The target is a protein from Methylocucumis oryzae annotated as containing an ABC-type transport auxiliary lipoprotein component domain; the sequence used here may be only one domain of it. The site lies along its C-terminal helix and takes in part of a second helix, a strand and nearby loops.

Target sequence: MSGCAGTPATHFYQLSVLTKPKTGFAPRTEPLRIGVGPLALAAVLQREQIVTKEHDNHVAIAEFHHWAEPLQDGLLQVITHNLANIQPEFEFYRYAWSAYGSVDYKIIIDITRLDAVLGQHADLEASWVIMNEAKHQPVLSQRTKLSVPLASDNYLDLVACYNELLVKLTEQIAVSLGFLIHK

The starting design is a 63-residue minibinder with three helices: MSDDDLDAEELIRRIVRYMRLIEESSDREERRQALAVLFELFREAQKSEKGRELLDEAFAAQQ

Co-folded model of the target and the binder:
């Protein structure tokens, strides 16, 4: 029996960014300016409640476990911050960056899957495209499918798994951006 | 094939090896260290014309 007349407290969760790396220097060359976004999110995830699944066709919507901010905004912020953390030689600008002027490239991201089976695993699937902005042409199109183990059924561990999936996604994007360095 | 060409080919082989390590490792610190090496390899490979050609080929092959 809950301690409050049958209405459990709602818990709010936030995705985490990487801690600051030990970089001491900005690049001496003109850094490429990279726009991050826009980011699309699967419709089932466009809600306040954390969504989990029992299996492929059964989703559970957690009534008392919510994102502290719109998930789309949190994803975009975390991805942008993590890229800047991982590859400090570029300048990264979160969508919509119009106040910052033009960018050299932008990364269009479609999160098609981000879900967890509590006590089993958490999964991310994303399609992402690096666009050359001056030429209005894609230079790379990729699909990333990632899974990490989730050993418990609590939502703090779910969020930690999501943070790790986002780190891995941003690492893959950063590797691809590395080919563009000093071209 | 010149000595510079052989050096560039070696740098590209290392780039591909570190890319695979980063994709496969479940250890965040191992990936962080590999990324630092990988970005240095990208900078080194770009210093020669052969290195830049091989980088372009490797980039296109990801498609």
């Amino acid at each position: 029996m809950s301690g409050c007349a049958g209405t459990p407290a709602t818990h709010f969760y936030q995705l985490s960014v990487l801690t600051k790396p030990k970089t001491g220097f900005a690049p001496r060359t003109e850094p490429l300016r990279i726009g991050v976004g826009p980011l699309a999110l699967a419709a089932v995830l466009q809600r306040e409640q954390i969504v989990t699944k029992e299996h492929d066709n059964h989703v559970a919507i957690a009534e008392f476990h919510h994102w502290a901010e719109p998930l789309q905004d949190g994803l975009l912020q975390v991805i942008t911050h993590n890229l800047a953390n991982i590859q400090p030689e570029f300048e990264f600008y979160r969508y919509a960056w119009s106040a910052y002027g033009s960018v050299d490239y932008k990364i269009i991201i479609d999160i098609t899957r981000l879900d967890a089976v509590l006590g089993q695993h958490a999964d991310l699937e994303a399609s992402w495209v690096i666009m050359n902005e001056a030429k209005h042409q894609p230079v790379l199109s990729q699909r990333t499918k990632l899974s990490v183990p989730l050993a418990s059924d609590n939502y703090l561990d779910l969020v930690a798994c999501y943070n790790e999936l986002l780190v891995k996604l941003t690492e893959q994007i950063a590797v691809s951006l590395g080919f563009l360095i000093h071209k | 094939m010149s000595d510079d060409d052989l050096d560039a080919e070696e740098l590209i082989r290392r780039i591909v090896r570190y890319m695979r390590l980063i994709e496969e490792s479940s250890d965040r610190e191992e990936r962080r260290q590999a990324l630092a090496v990988l970005f240095e390899l990208f900078r080194e490979a770009q210093k020669s014309e052969k290195g830049r050609e091989l980088l372009d080929e490797a980039f296109a092959a990801q498609q």

Structures and outcomes alike are computed, so every statement about binding is a prediction from a modelled interface rather than a measurement.

Initially, the binder's Met19, Ile22 and Leu38 gather around target Val175, while its Phe42, Leu55 and Phe59 lie against target Phe179. Binder Leu35 and Phe39 cover target Ile86, and binder Arg28 and Arg31 pair with target glutamates. Each variant is made from, and compared with, the best design so far, called the incumbent. All replacements are in the binder, and target residues are identified as such.

The first variant, Glu40Lys+Gln46Asn, is predicted to outperform the starting design. Position 40 has no lasting contact with the target in either form. At position 46, in the second helix, glutamine rests against target Ile181 and His182, whereas the shorter asparagine hydrogen-bonds to the backbone of His182 and touches Lys183. The pose shifts, bringing Arg43 against target His182 and drawing Met19 and Ala58 away from target Phe179. The hydrogen bond plausibly helps anchor the end of the target helix, although the two replacements cannot be separated. Both are carried forward.

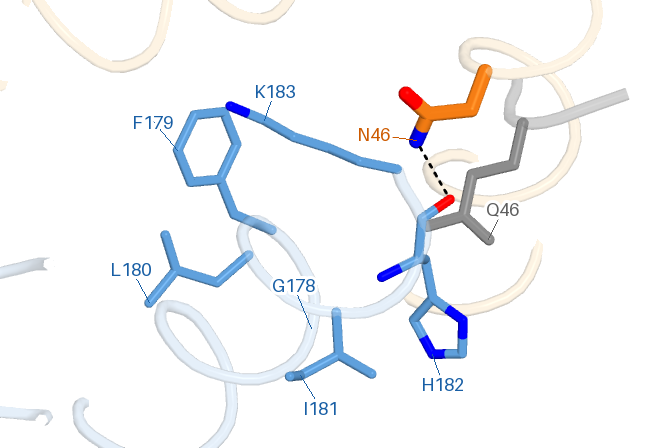
Gln46Asn beside target residues Gly178 to Lys183, with the old side chain gray, the new one orange and the target blue. In every panel, a dashed line is a polar contact in that particular model; only those that persist from model to model count as bonds in the text.

According to the model, Glu23Gln likely enhances binding, and it joins the incumbent. This first-helix position only grazes target Gln172, before and after. The replacement removes a negative charge while preserving size, but the contacts do not explain the gain.

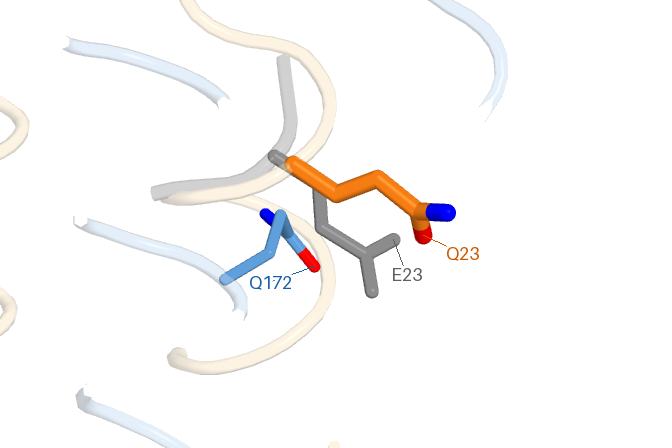
Glu23Gln near target Gln172.

With Asp3Glu+Asp56Glu, the binder is likely on par with the incumbent, which stays. Position 3 remains away from the target. In the third helix, Asp56 only skims target Phe179, while the longer glutamate reaches target Lys183 to form a salt bridge. Exposed ion pairs compete with water, which may be why this one brings no evident benefit here.

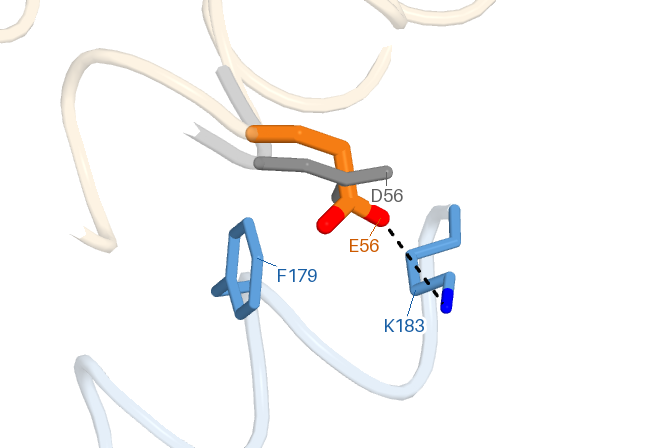
Asp56Glu with target Phe179 and Lys183.

When Leu38Ala+Phe39Tyr+Phe42Asp is introduced, the predicted complex is far weaker, and the binder can no longer be placed reliably. In the incumbent, Leu38 touches target Val175, Phe39 fits among target residues including Ile86, Gln87 and Ala174, and Phe42 covers target Val175, Gly178 and Phe179. The variant shrinks the first, adds a hydroxyl to the second and puts a charge at the third. Any of these could spoil a largely nonpolar interface.

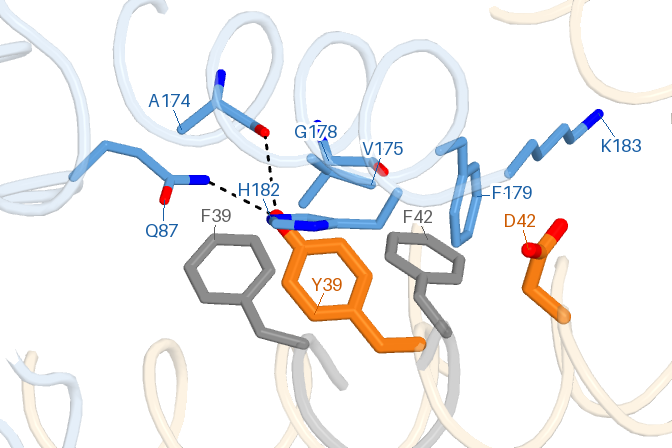
Phe39Tyr and Phe42Asp with target Gln87, Ala174, Val175, Gly178 and Phe179.

Carrying Ile22Pro, the binder is expected to bind less readily. Isoleucine rests on target Val175, whereas proline makes no persistent contact. The loss of nonpolar cover is a likely cause, and proline, which lacks a backbone amide hydrogen, may also distort the first helix.

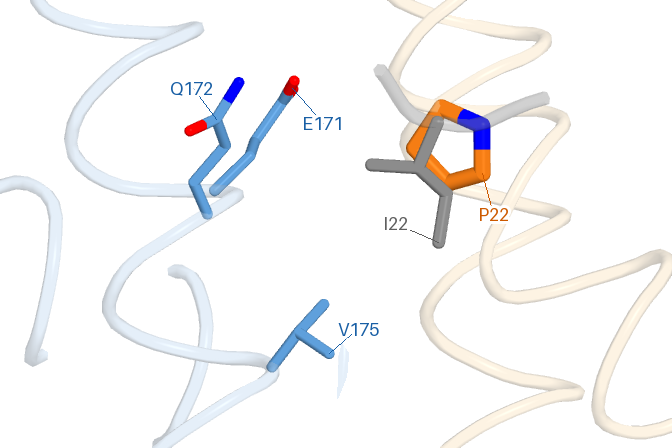
Ile22Pro facing target Glu171, Gln172 and Val175.

Ser26Asp gives essentially no change in predicted binding and is not kept. The serine, in the loop after the first helix, lies at the fringe of target Lys168, and aspartate forms a salt bridge with that lysine. Meanwhile Asn46 loosens from target His182 and Phe59 from target Leu140. The new pair may be worth little, or these losses may offset it.

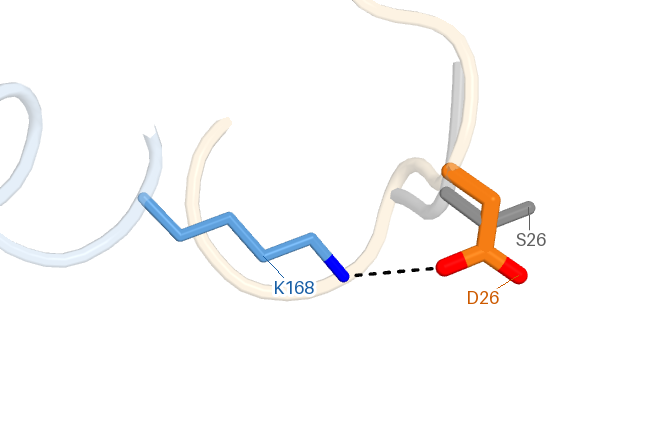
Ser26Asp next to target Lys168.

The set Arg31Met+Leu38Ala falls far below the incumbent in the prediction, with no dependable binding arrangement. Arg31 normally bridges target Glu164 and Glu171, despite lying close to the like-charged Lys168. Methionine retains a long side chain but cannot form those salt bridges. Because Leu38Ala also removes bulk beside target Val175, and appeared in the earlier collapse, the arginine's own importance is not isolated.

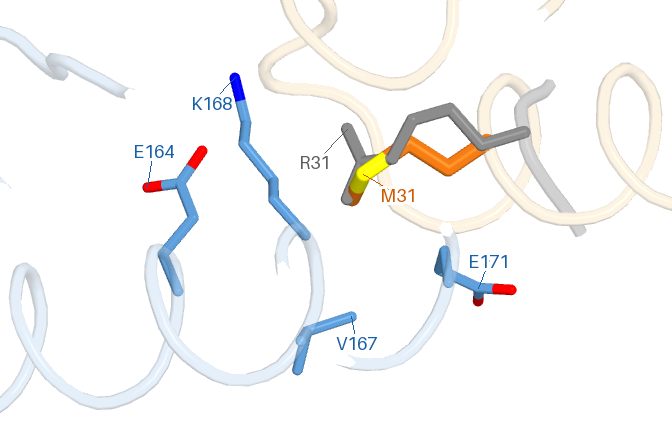
Arg31Met with target Glu164, Val167, Lys168 and Glu171.

The model suggests that Gln23Lys+Asn46Gly has little or no effect on binding, so the incumbent stands. Lysine, like glutamine, merely brushes target Gln172. Glycine gives up most of the contact with target His182, but Leu55 now reaches that histidine and Arg52 reaches target Lys183. The asparagine side chain therefore seems dispensable here, perhaps because other residues compensate.

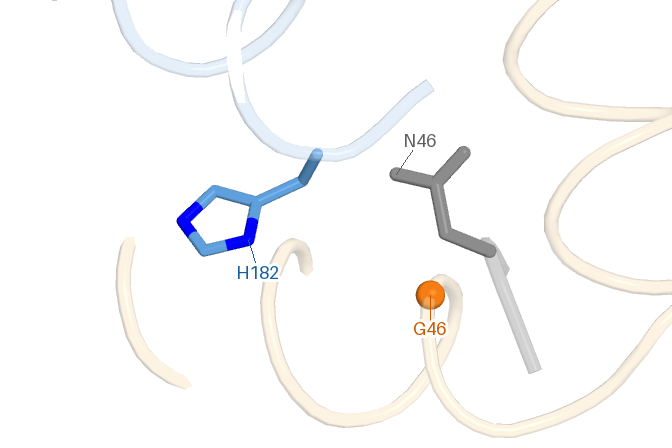
Asn46Gly beside target His182.

Asp56Ala+Phe59Trp likely makes a poorer binder than the incumbent. Alanine loses the aspartate's marginal contact with target Phe179. Tryptophan occupies the same surface as phenylalanine, formed by target Leu140, Ser176 and Phe179, while Gln63 loses a hydrogen bond to target Gln142. The larger ring may disturb the binder's tail, or the acid at position 56 may be missed.

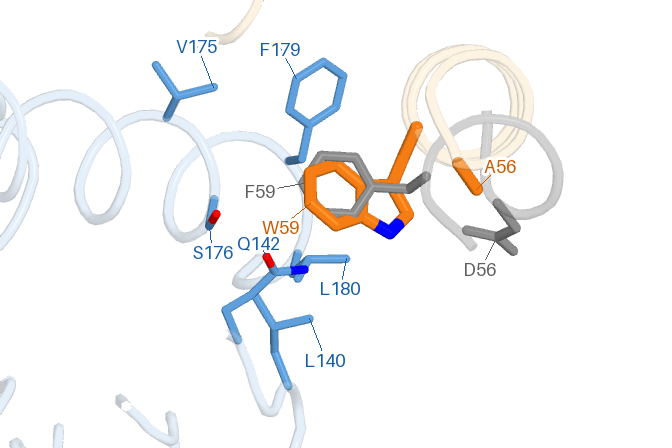
Phe59Trp and Asp56Ala with target Leu140, Gln142, Ser176 and Phe179.

On introducing Asp56Glu+Phe59Trp+Gln62Ser, the modelled complex is tighter, and all three replacements enter the incumbent. Glu56 lies against target Phe179 and forms a salt bridge with target Lys183. Trp59 keeps the partners of the phenylalanine, and position 62 has no stable contact as either glutamine or serine. Arg52 gains contact with target Lys183, Leu55 with target His182, and Leu35 with target Ile86. Glu56 was neutral earlier and Trp59 belonged to a weaker variant, so the benefit may depend on the combination, perhaps through a better-seated third helix. A role for Ser62 cannot be excluded.

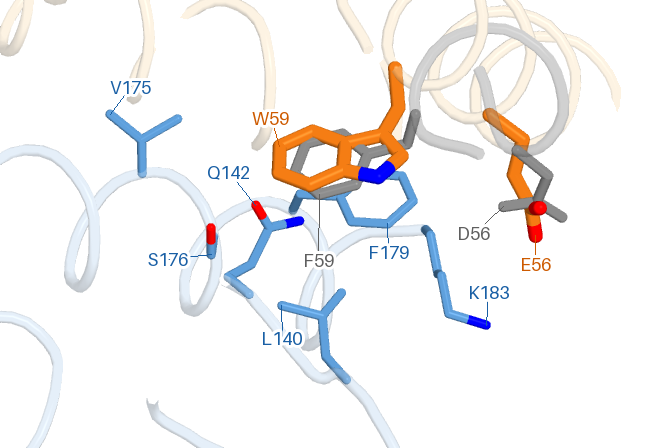
Phe59Trp and Asp56Glu with target Leu140, Ser176, Phe179 and Lys183.

Bearing Arg43Gly+Leu55Phe, the binder is predicted to engage the target far less readily. Glycine all but abandons the arginine's contact with target His182. Phe55 touches the same target residues as leucine, namely Phe179, His182 and Lys183, but Arg52 parts from that lysine. These changes seem modest for so large a decline; glycine may destabilize the second helix, or the ring may crowd its neighbours.

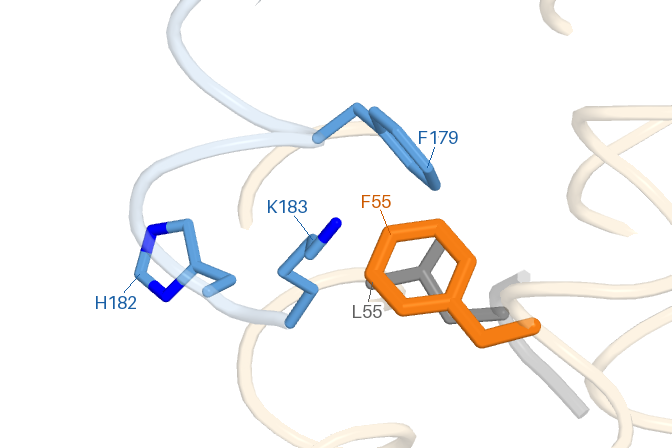
Leu55Phe against target Phe179, His182 and Lys183.

Leu21Ile+Ile22Val+Ser48Thr yields a worse binder in the model. Positions 21 and 48 stay clear of the target. Valine, one carbon smaller than isoleucine, only just reaches target Glu171 and Val175, and Leu38 also loses contact with Val175. As with proline, inadequate reach from position 22 is a reasonable explanation, though the other replacements could affect the binder's fold.

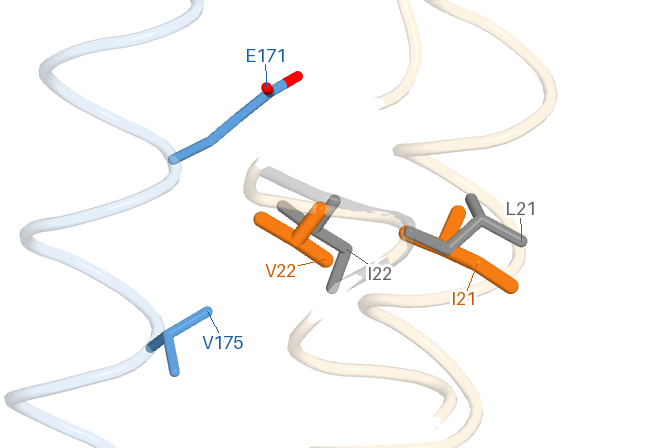
Ile22Val and Leu21Ile with target Glu171 and Val175.

Set against the incumbent, Leu35Gln+Leu38Phe+Arg52Lys does far worse in the computation and yields no trustworthy placement. Glutamine puts a polar amide where Leu35 meets target Ile86 and Glu171. Phenylalanine needs more room than Leu38 beside target Val175, and lysine shortens the side chain touching target Lys183. The two central leucines are the likelier source of the loss, but no replacement is tested alone.

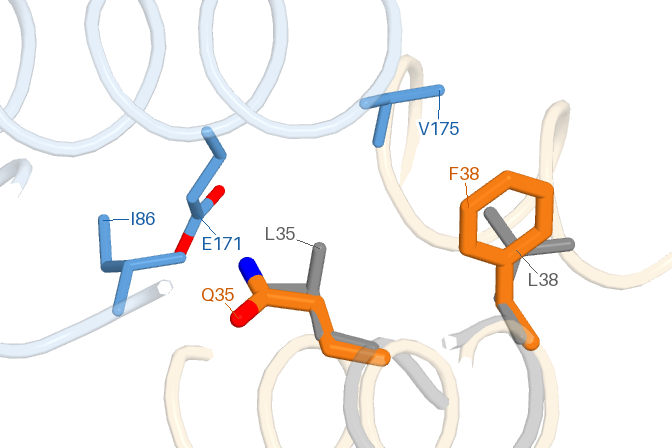
Leu35Gln and Leu38Phe, laid onto the earlier design's pose, with target Ile86, Glu171 and Val175.

By the model's account, Gln23Phe+Arg31Asn likely diminishes binding greatly. Phe23 makes fuller contact than glutamine, lying against target Gln172 and Val175. Asn31, however, offers only a hydrogen bond to target Glu171 in place of the salt bridges to Glu164 and Glu171. The pose shifts, and Ile22 leaves target Val175. Together with the methionine variant, this suggests that position 31 needs a long, positive side chain, although Phe23 may itself displace the binder.

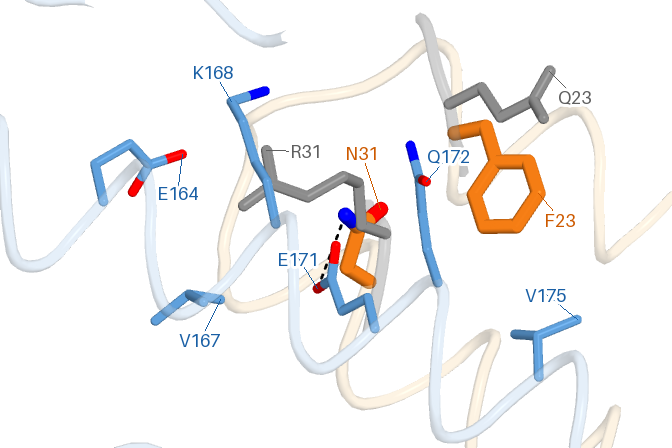
Arg31Asn and Gln23Phe with target Glu164, Lys168, Glu171, Gln172 and Val175.

With Leu35Pro+Phe39Asn, the binder is likely poorer than the incumbent. Proline keeps contact with target Ile86 but loses Glu171, and may strain the second helix. Asn39 hydrogen-bonds to target Gln87 and Glu89 and touches His182, but gives up the ring's contacts with Ile86 and Ala174. The new polar bonds apparently do not repay the lost nonpolar contact or the cost of the proline.

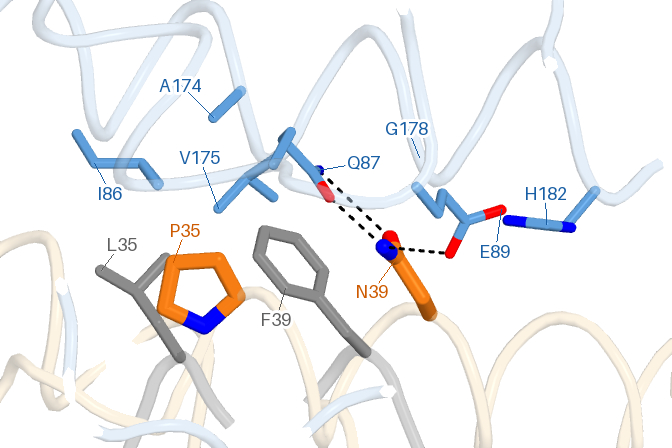
Phe39Asn and Leu35Pro with target Ile86, Gln87, Glu89, Ala174 and His182.

When Leu35Met is introduced alone, the computed complex is far weaker. Methionine retains target Ile86 and Glu171 and adds Val175, while Met19 loses that valine and Leu55 loses target His182. The contacts do not account for the size of the drop. Since the glutamine and proline variants also fare poorly, the branched shape of leucine may matter here as well as its hydrophobicity.

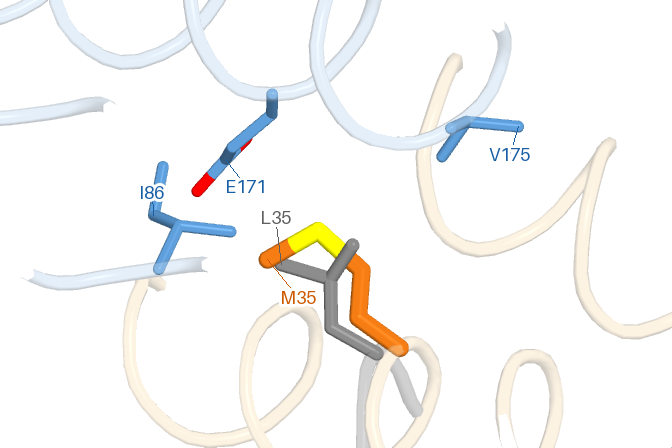
Leu35Met among target Ile86, Glu171 and Val175.

Given Leu38Met+Phe39Arg+Arg43Met, the binder is expected to bind less readily. Met38 keeps target Val175 and extends to Phe179. Arg39 hydrogen-bonds to the backbone of target Ile86 but no longer nests among Ile86, Gln87 and Ala174, and Met43 scarcely reaches target His182. Exchanging the ring at position 39 for a polar group again accompanies a decline, though the other replacements may contribute.

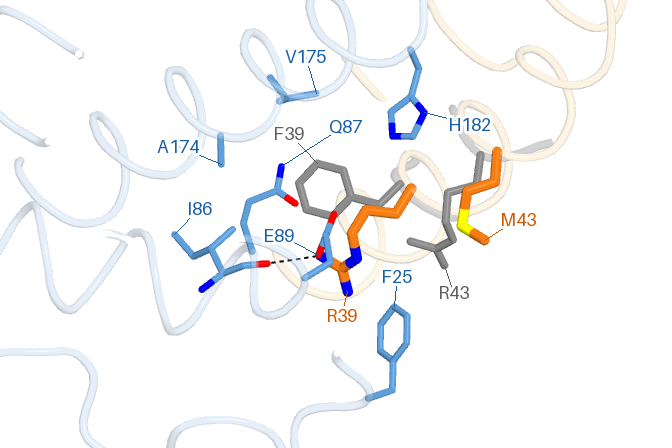
Phe39Arg and Arg43Met with target Ile86, Gln87, Ala174 and His182.

Arg32Ile gives a worse predicted binder. Arginine passes lightly by target Pro21, whereas isoleucine settles against it. Elsewhere, Leu35 loses target Ile86, Phe42 loses target His182, and Asn46 loses its hydrogen bond to that histidine's backbone. The new peripheral contact may draw the second helix away from more useful ones.

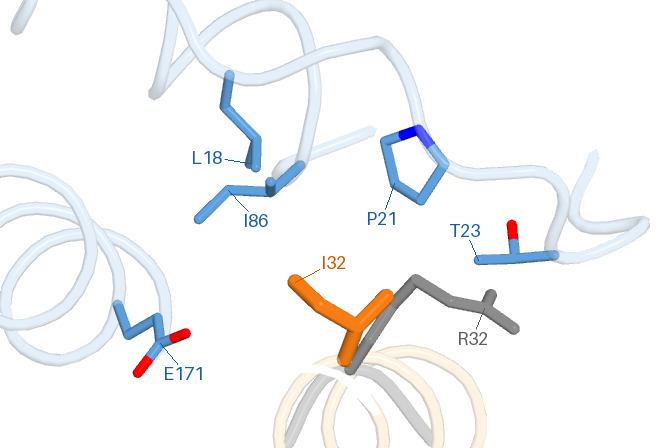
Arg32Ile with target Leu18, Pro21, Thr23 and Ile86.

The best design overall carries Glu23Gln+Glu40Lys+Gln46Asn+Asp56Glu+Phe59Trp+Gln62Ser. It is predicted to bind far better than the starting design, and its interface is modelled with confidence.

Final sequence: MSDDDLDAEELIRRIVRYMRLIQESSDREERRQALAVLFKLFREANKSEKGRELLEEAWAASQ

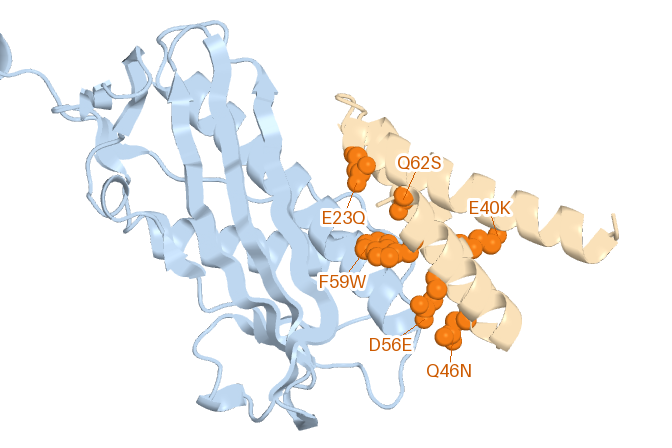
The whole final complex, with the target pale blue, the binder pale orange and the side chains that differ from the start as orange spheres.

For this target, the predictions favor a closely fitted nonpolar centre with polar contacts at either end. In the binder, this means isoleucine at 22 and leucine at 38 against target Val175, leucine at 35 against target Ile86 and Glu171, and phenylalanines at 39 and 42 over target Ala174 and Gly178. Only positions 22 and 35 of this group are tested singly. At one end, Arg28 and Arg31 complement the target's acidic Glu164 and Glu171. At the other, the favored combination places Arg43, Asn46, Leu55, Glu56 and Trp59 around target Phe179, His182 and Lys183, although Asn46 appears replaceable. Glutamine is preferred to glutamate at position 23, for reasons the contacts leave open.

The predictions disfavor prolines in the contacting helices, smaller or polar side chains in the centre, loss of the charge at position 31, and even methionine in place of Leu35. An extra salt bridge or nonpolar contact at the rim is not enough in itself to improve predicted binding.